# Changing a nanobody against ThiS

A single histidine stands out among the mostly hydrophobic and polar side chains of the site examined here, on the sulfur carrier protein ThiS from Shewanella. The binder is a nanobody, and its starting design has no reliable predicted placement on the target. Every structure and outcome below comes from computational prediction of the interface, and none is measured.

Target sequence: MSVSNESALIALHVNDSRHQVPQGTTLSELLAILAVDSDSVALVSNGQVIPKSQWQNIACEPNAHIELFGAVAGG

Starting nanobody: QVQLVESGGGLVQPGGSLRLSCVDSRSISSYPQHNWYRQAPGKERELVAALYPGDITGYADSVKGRFTISRDNAKNTVYLQMRDLKPEDTAVYYCNLGQGLYPLGGPWGQGTQVTVSS

The predicted pose of the binder on its target:
């Protein structure tokens, strides 16, 4: 049966592209929505590196600027 | 090749209801996000409803409480149930499948016109 949860969409930027996600989406959930392997990237939010251990605890904020960049093998 | 076919649009009176359908020839469950956009004359295309992994949904403020997105994986179909339609809902409605970091790209349907006459 149809899902009836309602969440307002918020807008944010990931790698300079505009995305919309439900209000309350955590950083770990954002990566799942984007089909990004969480072990393959580092995440910077509004100019600050966010450790992977915090991603499930931090909700995306409206108009956030998030950059994902590849975690280089060995580096 | 992905082919998206929207249907269910039409002319409806204010306060009325319509259910839009979007059929995909491939399994829709393989995409992380299923979206309905609309574009009114002279405006940019806007996201009105989205279905995310874990059956989480999101809606534009202008349609929250009136529109419901759902899916039927056995029929490879995504639905948009629209209730309490208003003249400002008049637009071409498009379905779209998200490809992760590709939120505005990817396959687009041809669109289905919804007209709410006042």
């Amino acid at each position: 049966m149809s899902v009836s949860n309602e969440s307002a969409l918020i807008a944010l930027h990931v790698n300079d592209s505009r995305h919309q996600v439900p209000q309350g989406t955590t950083l770990s959930e954002l990566l799942a929505i984007l089909a990004v392997d969480s072990d393959s990237v580092a995440l910077v939010s509004n100019g600050q590196v966010i450790p992977k251990s915090q991603w499930q605890n931090i909700a995306c904020e409206p108009n956030a600027h998030i950059e994902l960049f590849g975690a280089v093998a060995g580096g | 090749q992905v082919q998206l076919v929207e249907s269910g649009g039409g002319l409806v009176q204010p306060g009325g209801s319509l259910r839009l359908s979007c059929v995909d020839s491939r399994s829709i469950s393989s995409y992380p996000q299923h979206n309905w956009y609309r574009q009114a004359p002279g405006k940019e295309r806007e996201l009105v409803a989205a279905l995310y992994p874990g059956d989480i949904t999101g809606y534009a403020d202008s349609v929250k409480g009136r529109f419901t997105i759902s899916r039927d994986n056995a029929k490879n179909t995504v639905y948009l149930q629209m209730r309490d339609l208003k003249p400002e809902d008049t637009a071409v409605y498009y379905c779209n499948l998200g490809q992760g970091l590709y939120p505005l790209g990817g396959p687009w349907g041809q669109g289905t016109q919804v007209t709410v006459s006042s």

Residues are numbered sequentially along each chain, with no antibody numbering scheme. Each variant is built from the running best and compared with it.

## Ile56Leu and Thr57Lys

Problem: Are Ile56Leu and Thr57Lys, in CDR2, likely to strengthen binding?

Solution: Yes, likely, and the variant becomes the running best. The nanobody now settles into a defined position, with Leu56 against target Pro22 and Lys57 grazing target Glu6, Ser7 and Pro22. Leucine suits the nonpolar proline ring, and a positive charge may suit the nearby glutamate, but the two contributions cannot be separated.

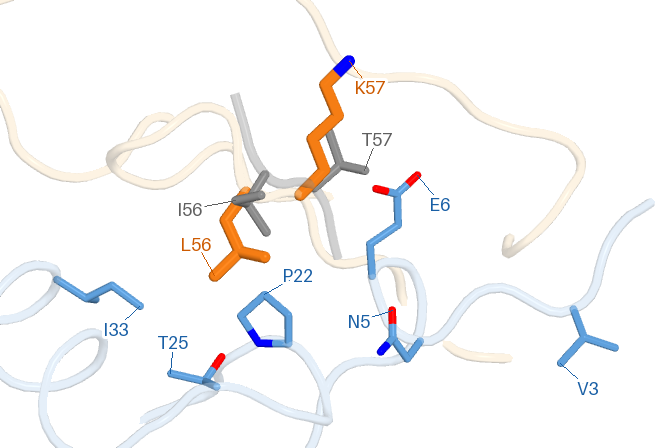
Ile56Leu and Thr57Lys near target Asn5, Glu6, Pro22 and Ile33, with old side chains gray, new ones orange and target residues blue. The close-ups each come from a single predicted structure, whose polar contacts are dashed; some don't hold up in repeat predictions, and the text doesn't count them.

## Gly58Gln and Leu101Tyr

Problem: Is this binder improved by Gly58Gln in CDR2 and Leu101Tyr in CDR3?

Solution: It appears not; predicted binding worsens sharply, and both changes are dropped. Gly58 lies close to target Ser7, Leu9 and Pro22. Leu101 packs against target Val14, Leu34 and Val36, while its backbone hydrogen-bonds to target His19 and Leu34. With the larger residues, the model finds no convincing placement. Either could be crowding its surroundings.

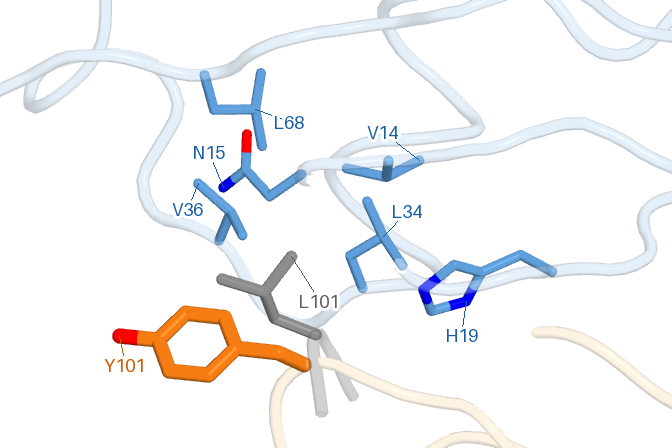
Leu101Tyr, laid onto the earlier design's pose, near target Val14, His19, Leu34 and Val36.

## Tyr52Trp and Gly58Asn

Problem: What would you expect if Tyr52Trp and Gly58Asn were applied to CDR2?

Solution: Expect much weaker binding, probably; the running best stands. Tyr52 rests on a hydrophobic patch formed by target Leu9, Val21, Pro22 and Ile33, and hydrogen-bonds to the backbone of target Gln20. The variant no longer docks reliably. Tryptophan is bulkier and lacks the hydroxyl, while asparagine adds a side chain beside the same patch, so either may be responsible.

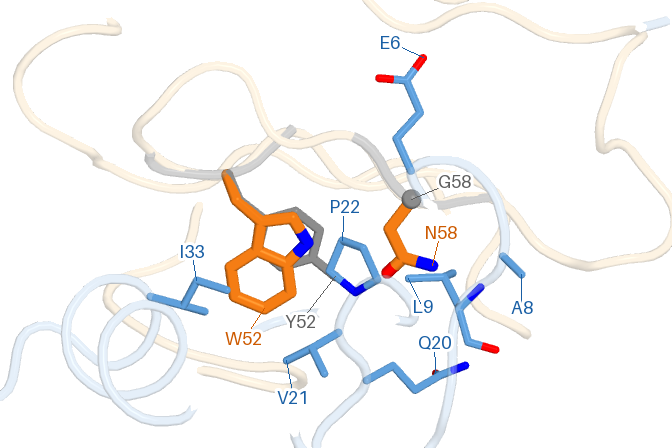
Tyr52Trp and Gly58Asn, laid onto the earlier design's pose, near target Leu9, Gln20, Val21, Pro22 and Ile33.

## Gly54Leu

Problem: Is Gly54Leu, in CDR2, likely to strengthen binding?

Solution: Yes, likely, and the change is carried forward. Gly54 has no lasting contact with the target, whereas Leu54 reaches Glu29 and Ala32 on the target's helix. Binder Pro53 also gains target Ala32, Leu56 gains target Glu29, and Pro103 gains target His19. Leucine probably covers the alanine and the nonpolar stem of the glutamate, helping to seat the loop.

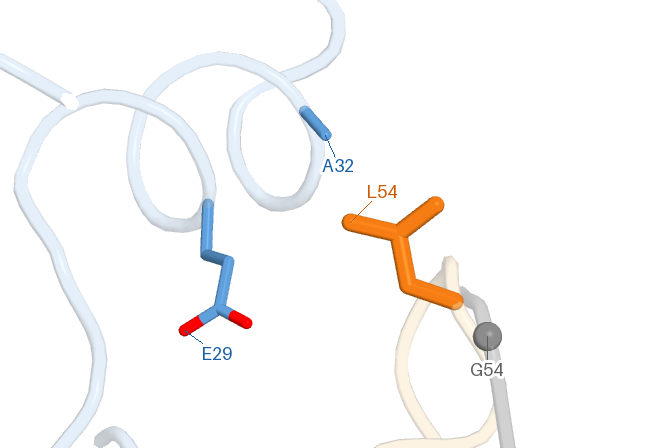
Gly54Leu beside target Glu29 and Ala32.

## Gly58Tyr and Pro103Ala

Problem: Is this binder improved by Gly58Tyr in CDR2 and Pro103Ala in CDR3?

Solution: It appears not; modelled binding falls steeply, and neither change stays. The complex loses its defined arrangement. Tyrosine puts a large ring where Gly58 skirts target Ser7, Leu9 and Pro22, and alanine removes the proline ring that leans on target His19. Crowding at position 58 is plausible, though this pair cannot establish it.

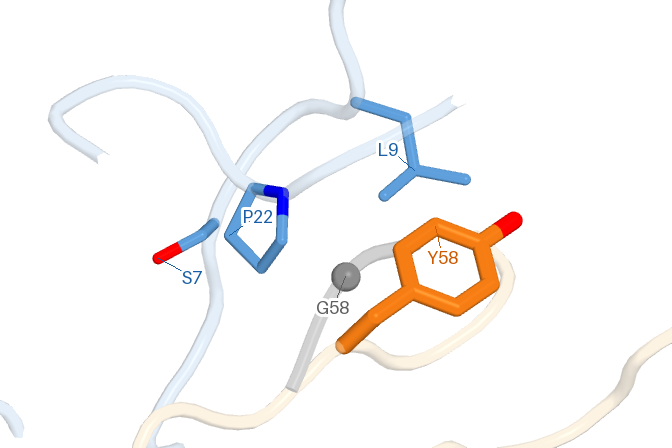
Gly58Tyr near target Ser7, Leu9 and Pro22.

## Tyr52Leu and Lys57Tyr

Problem: What would you expect from Tyr52Leu together with Lys57Tyr?

Solution: Expect far weaker binding, most likely, so both are set aside. In the running best, Lys57 forms backbone-to-backbone hydrogen bonds with target Asn5 and Ser7 and lies against target Glu6. The variant has no dependable placement. It gives up both the charge near that glutamate and the Tyr52 side chain that spans the hydrophobic patch and reaches target Gln20. Either loss could matter.

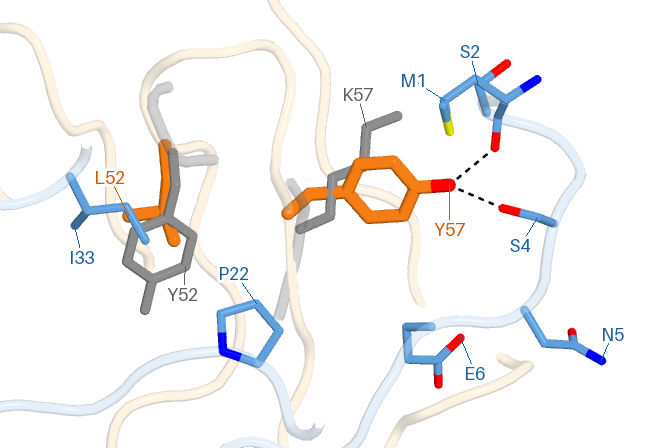
Tyr52Leu and Lys57Tyr near target Asn5, Glu6, Pro22 and Ile33.

## Pro53Tyr

Problem: Is Pro53Tyr, in CDR2, likely to strengthen binding?

Solution: No, it probably weakens it, and proline stays. Pro53 touches target Ala32 and Ile33, while Tyr53 keeps only Ala32. Its neighbours suffer too: binder Tyr52 loses target Leu9, and Leu54 loses target Glu29 and Ala32. This suggests that replacing the rigid proline disturbs how the loop sits on the target.

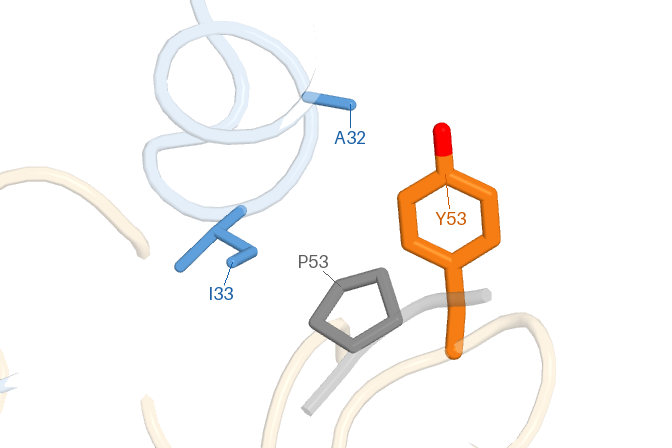
Pro53Tyr beside target Ala32 and Ile33.

## Leu56Ile

Problem: Is this binder improved by Leu56Ile, which restores the starting residue?

Solution: It appears not; predicted binding worsens, and leucine is retained. Leu56 now meets target Asn5 and Glu29, whereas Ile56 meets target Pro22 and Ile33. Binder Leu54 also loses target Glu29, and framework Lys64 loses target Ala8. The two side chains are isomers, so shape is the likely cause: isoleucine branches next to the backbone and may shift the loop.

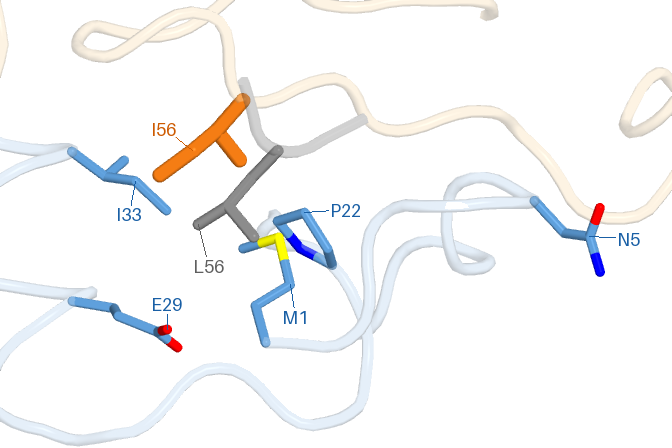
Leu56Ile among target Asn5, Pro22, Glu29 and Ile33.

## Lys57Arg, Leu101Met and Tyr102Ser

Problem: What would you expect if Lys57Arg, Leu101Met and Tyr102Ser were applied together?

Solution: Expect stronger binding, probably; all three enter the running best. Arg57 keeps the lysine's backbone bonds and packing, and adds a salt bridge to target Glu6. Leu101 at this stage touches target Leu34 and Val36, and the longer, more flexible Met101 also reaches target Val14 and Leu68. Neither residue at binder position 102 makes steady contact. The charge pairing and the fuller hydrophobic fit are both plausible contributors, but neither is isolated.

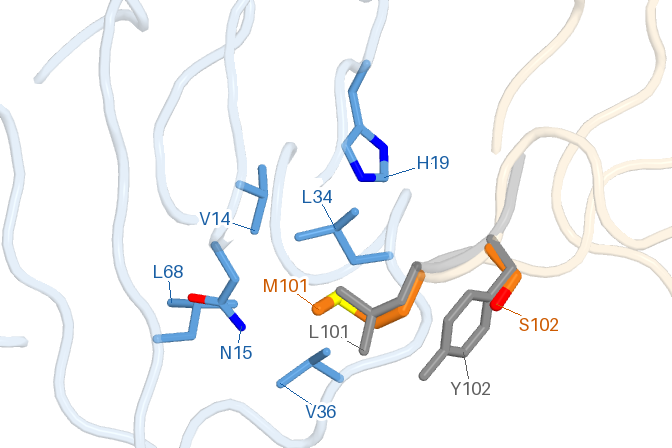
Leu101Met and Tyr102Ser, with target Val14, Leu34, Val36 and Leu68.

## Gln99Asn

Problem: Is Gln99Asn, in CDR3, likely to strengthen binding?

Solution: No, it is probably neutral, and Gln99 remains. Neither amide engages the target consistently, so shortening the side chain by one carbon has little to alter at the interface.

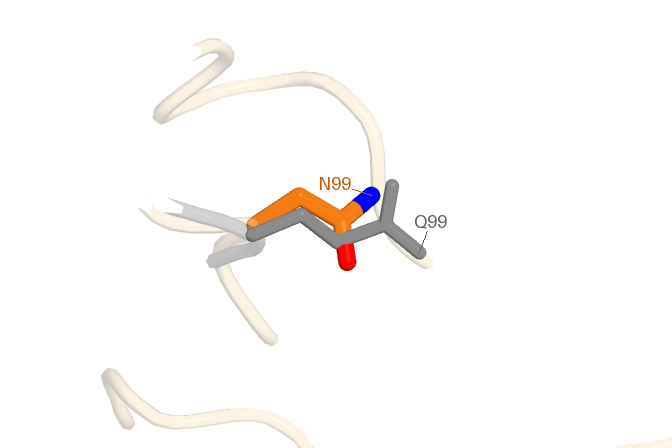
Gln99Asn, with no target residue close enough to be drawn.

## Leu56Ile, Arg57Thr and Met101Leu

Problem: Is this binder improved by Leu56Ile, Arg57Thr and Met101Leu, all returns to starting residues?

Solution: It appears not; computed binding is much worse, and the running best is unchanged. Position 56 trades target Glu29 for Pro22. Thr57 only brushes the target, without the salt bridge or backbone bonds, and Leu101 falls short of target Val14 and Leu68. Binder Pro32 gains target Ala35, but Tyr52 loses target Val21 and Leu54 loses target Glu29. The larger drop than with Leu56Ile alone suggests that position 57, position 101 or both also matter.

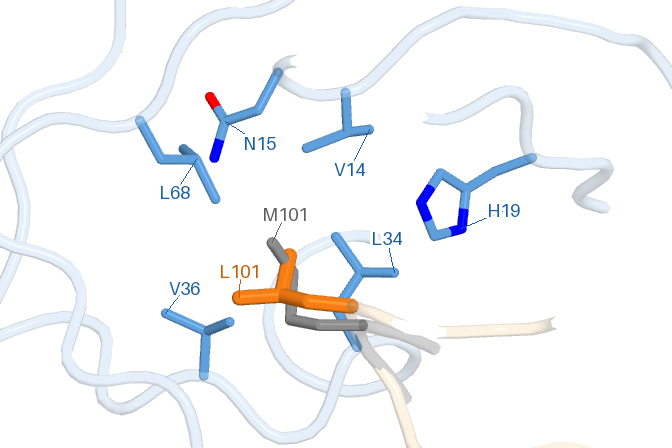
Met101Leu among target Val14, Leu34, Val36 and Leu68.

## Pro53Ile

Problem: What would you expect from Pro53Ile?

Solution: Expect weaker binding, most likely; the change is discarded. Ile53 touches target Ala32 and Ile33 just as proline does, so the contacts do not explain the result. Since tyrosine also does worse here, proline's restraint on the backbone may be what helps.

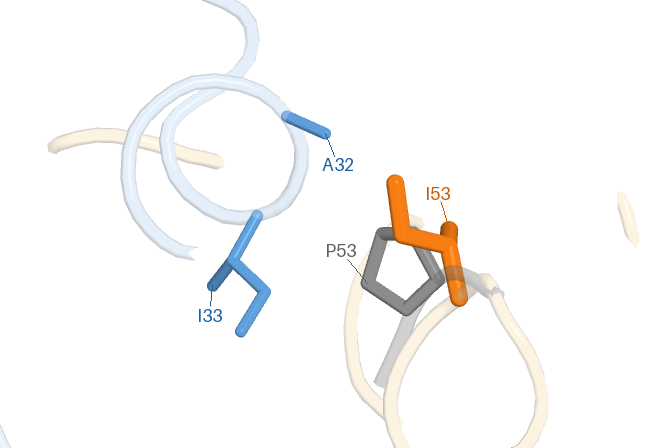
Pro53Ile beside target Ala32 and Ile33.

## Tyr52Arg and Asp55Ser

Problem: Are Tyr52Arg and Asp55Ser, in CDR2, likely to strengthen binding?

Solution: No, they probably weaken it, and neither is kept. Arg52 preserves the hydrogen bond to target Gln20 and the packing on Pro22 and Ile33, but loses target Leu9 and Val21. Ser55 makes a backbone hydrogen bond to target Asn5, which Asp55 only grazes. Binder Pro32 and Gln33 pick up target Ile33, while Lys64 loses target Ala8. A charged chain may cover the hydrophobic patch less well than a ring, although the serine's share is unknown.

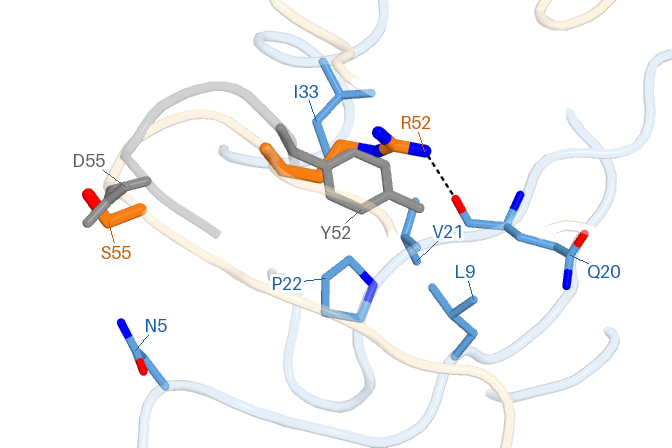
Tyr52Arg and Asp55Ser near target Asn5, Leu9, Gln20, Val21, Pro22 and Ile33.

## Tyr52Trp

Problem: Is this binder improved by Tyr52Trp alone?

Solution: It appears not; predicted binding drops a long way, and tyrosine stays. Trp52 packs against target Gln20, Val21, Pro22 and Ile33, but loses target Leu9 and the hydrogen bond to Gln20. A new bond from binder Gln33 to the backbone of target Ile33 does not compensate. The patch seems to need tyrosine's particular shape and hydroxyl more than extra aromatic surface.

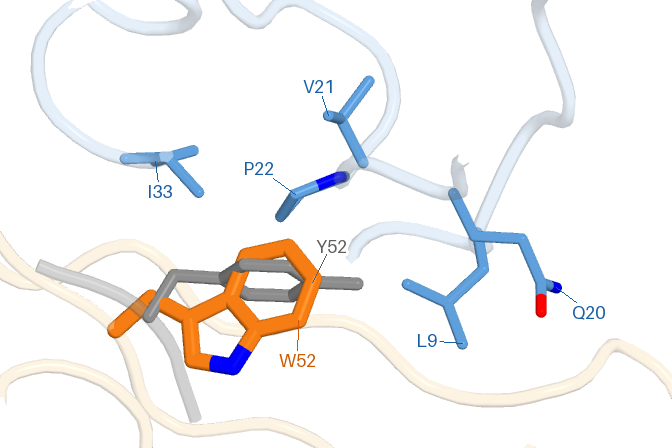
Tyr52Trp among target Leu9, Gln20, Val21, Pro22 and Ile33.

## Leu104Ser

Problem: What would you expect if Leu104Ser were applied to CDR3?

Solution: Expect stronger binding, probably, and the variant becomes the running best. Neither residue holds a contact with the target, and binder Met101 even loses target Val36, so the contacts leave the gain unexplained. An indirect effect on the loop's shape is possible.

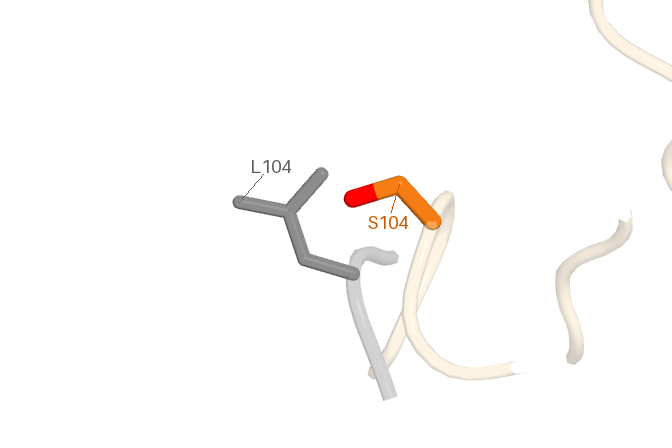
Leu104Ser, with no target residue near enough to be drawn.

## Tyr52Phe, Leu56Ala and Gly58Pro

Problem: Are Tyr52Phe, Leu56Ala and Gly58Pro likely to strengthen binding?

Solution: No, they probably weaken it greatly, and all are dropped. The nanobody cannot be placed with confidence. Phenylalanine lacks the hydroxyl for bonding to target Gln20, alanine shortens a side chain now resting on target Glu29 and Ile33, and proline constrains a backbone that glycine leaves free. Any of these could contribute.

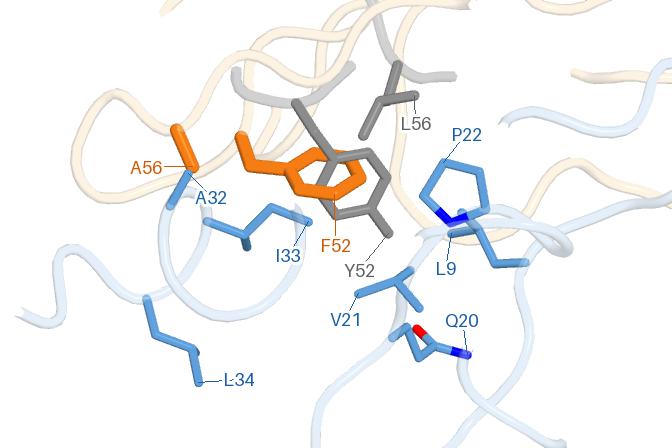
Tyr52Phe and Leu56Ala near target Leu9, Gln20, Val21, Pro22 and Ile33.

## Leu56Tyr, Gly58Glu and Gly100Leu

Problem: Is this binder improved by Leu56Tyr, Gly58Glu and Gly100Leu?

Solution: It appears not; modelled binding is far poorer, and the running best holds. No trustworthy complex emerges. All three changes add bulk close to the target: position 56 by its Glu29 and Ile33, position 58 by its Ser7, Leu9 and Pro22, and position 100 by its His19, Ile33, Leu34 and Ala35. Crowding is a reasonable guess, but its source is unresolved.

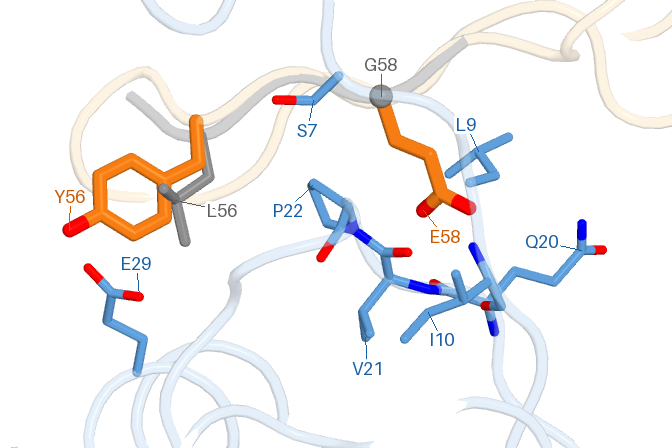
Leu56Tyr and Gly58Glu, laid onto the earlier design's pose, near target Ser7, Leu9, Pro22 and Glu29.

## Pro103Leu

Problem: What would you expect from Pro103Leu, in CDR3?

Solution: Expect roughly unchanged binding, so proline is kept. Leu103 retains target His19 and adds target Ile33 and Leu34, while binder Tyr52 gains packing on target Gln20. The added contacts bring no clear predicted benefit, perhaps because lost loop rigidity offsets them.

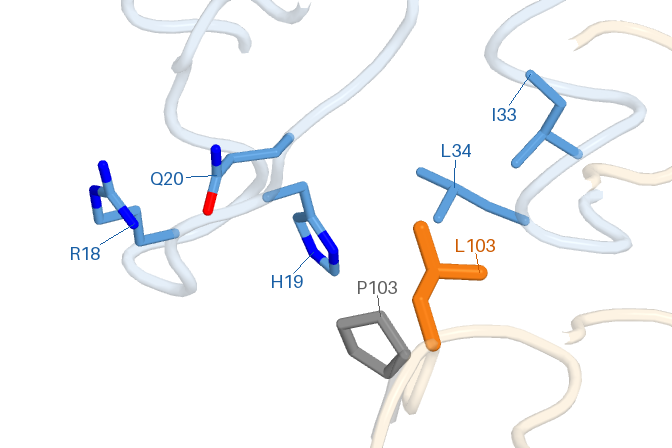
Pro103Leu near target His19, Ile33 and Leu34.

## What this target wants from a binder

The best design overall carries Gly54Leu, Ile56Leu, Thr57Arg, Leu101Met, Tyr102Ser and Leu104Ser. It is predicted to bind far better than the start, with moderate confidence in its interface.

Final nanobody: QVQLVESGGGLVQPGGSLRLSCVDSRSISSYPQHNWYRQAPGKERELVAALYPLDLRGYADSVKGRFTISRDNAKNTVYLQMRDLKPEDTAVYYCNLGQGMSPSGGPWGQGTQVTVSS

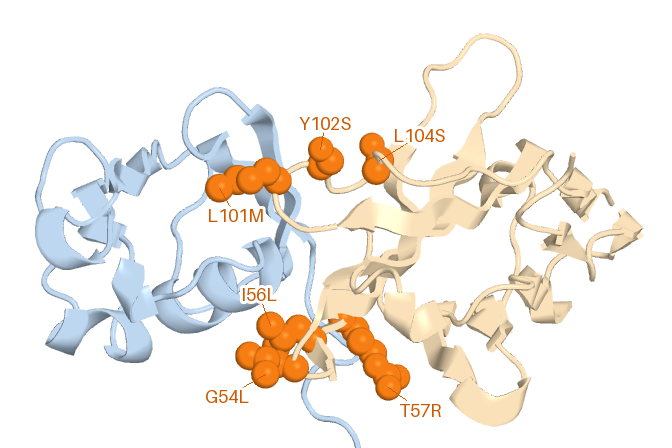
The whole final complex, with the target pale blue, the binder pale orange and side chains that differ from the start as orange spheres.

The predictions favor an interface centred on CDR2. Tyrosine at binder position 52 covers target Leu9, Val21, Pro22 and Ile33 and bonds to the backbone of Gln20. Proline at 53 and leucines at 54 and 56 fit the target's helix around Glu29, Ala32 and Ile33.

In CDR3, they favor a flexible hydrophobic side chain at 101, facing target Val14 and Leu34, and accept proline or leucine at 103 against target His19. Serine is preferred to leucine at 104, for unclear reasons. A positive residue at 57 may help near target Glu6, though its salt bridge does not feature among the final model's main contacts. Like Met101, it is never tested alone.

Unchanged binder residues complete the interface. Tyr59 pairs its backbone with target Ser7 and Leu9, Leu47 packs against target Leu9 and Gln20, and Lys64 lies along target Glu6 to Ala8.

The predictions disfavor tryptophan at 52, tyrosine or isoleucine at 53, and isoleucine at 56. Every variant that replaces Tyr52 does worse. Every variant that replaces Gly58 loses its defined placement, always alongside other changes, so glycine is the cautious choice there.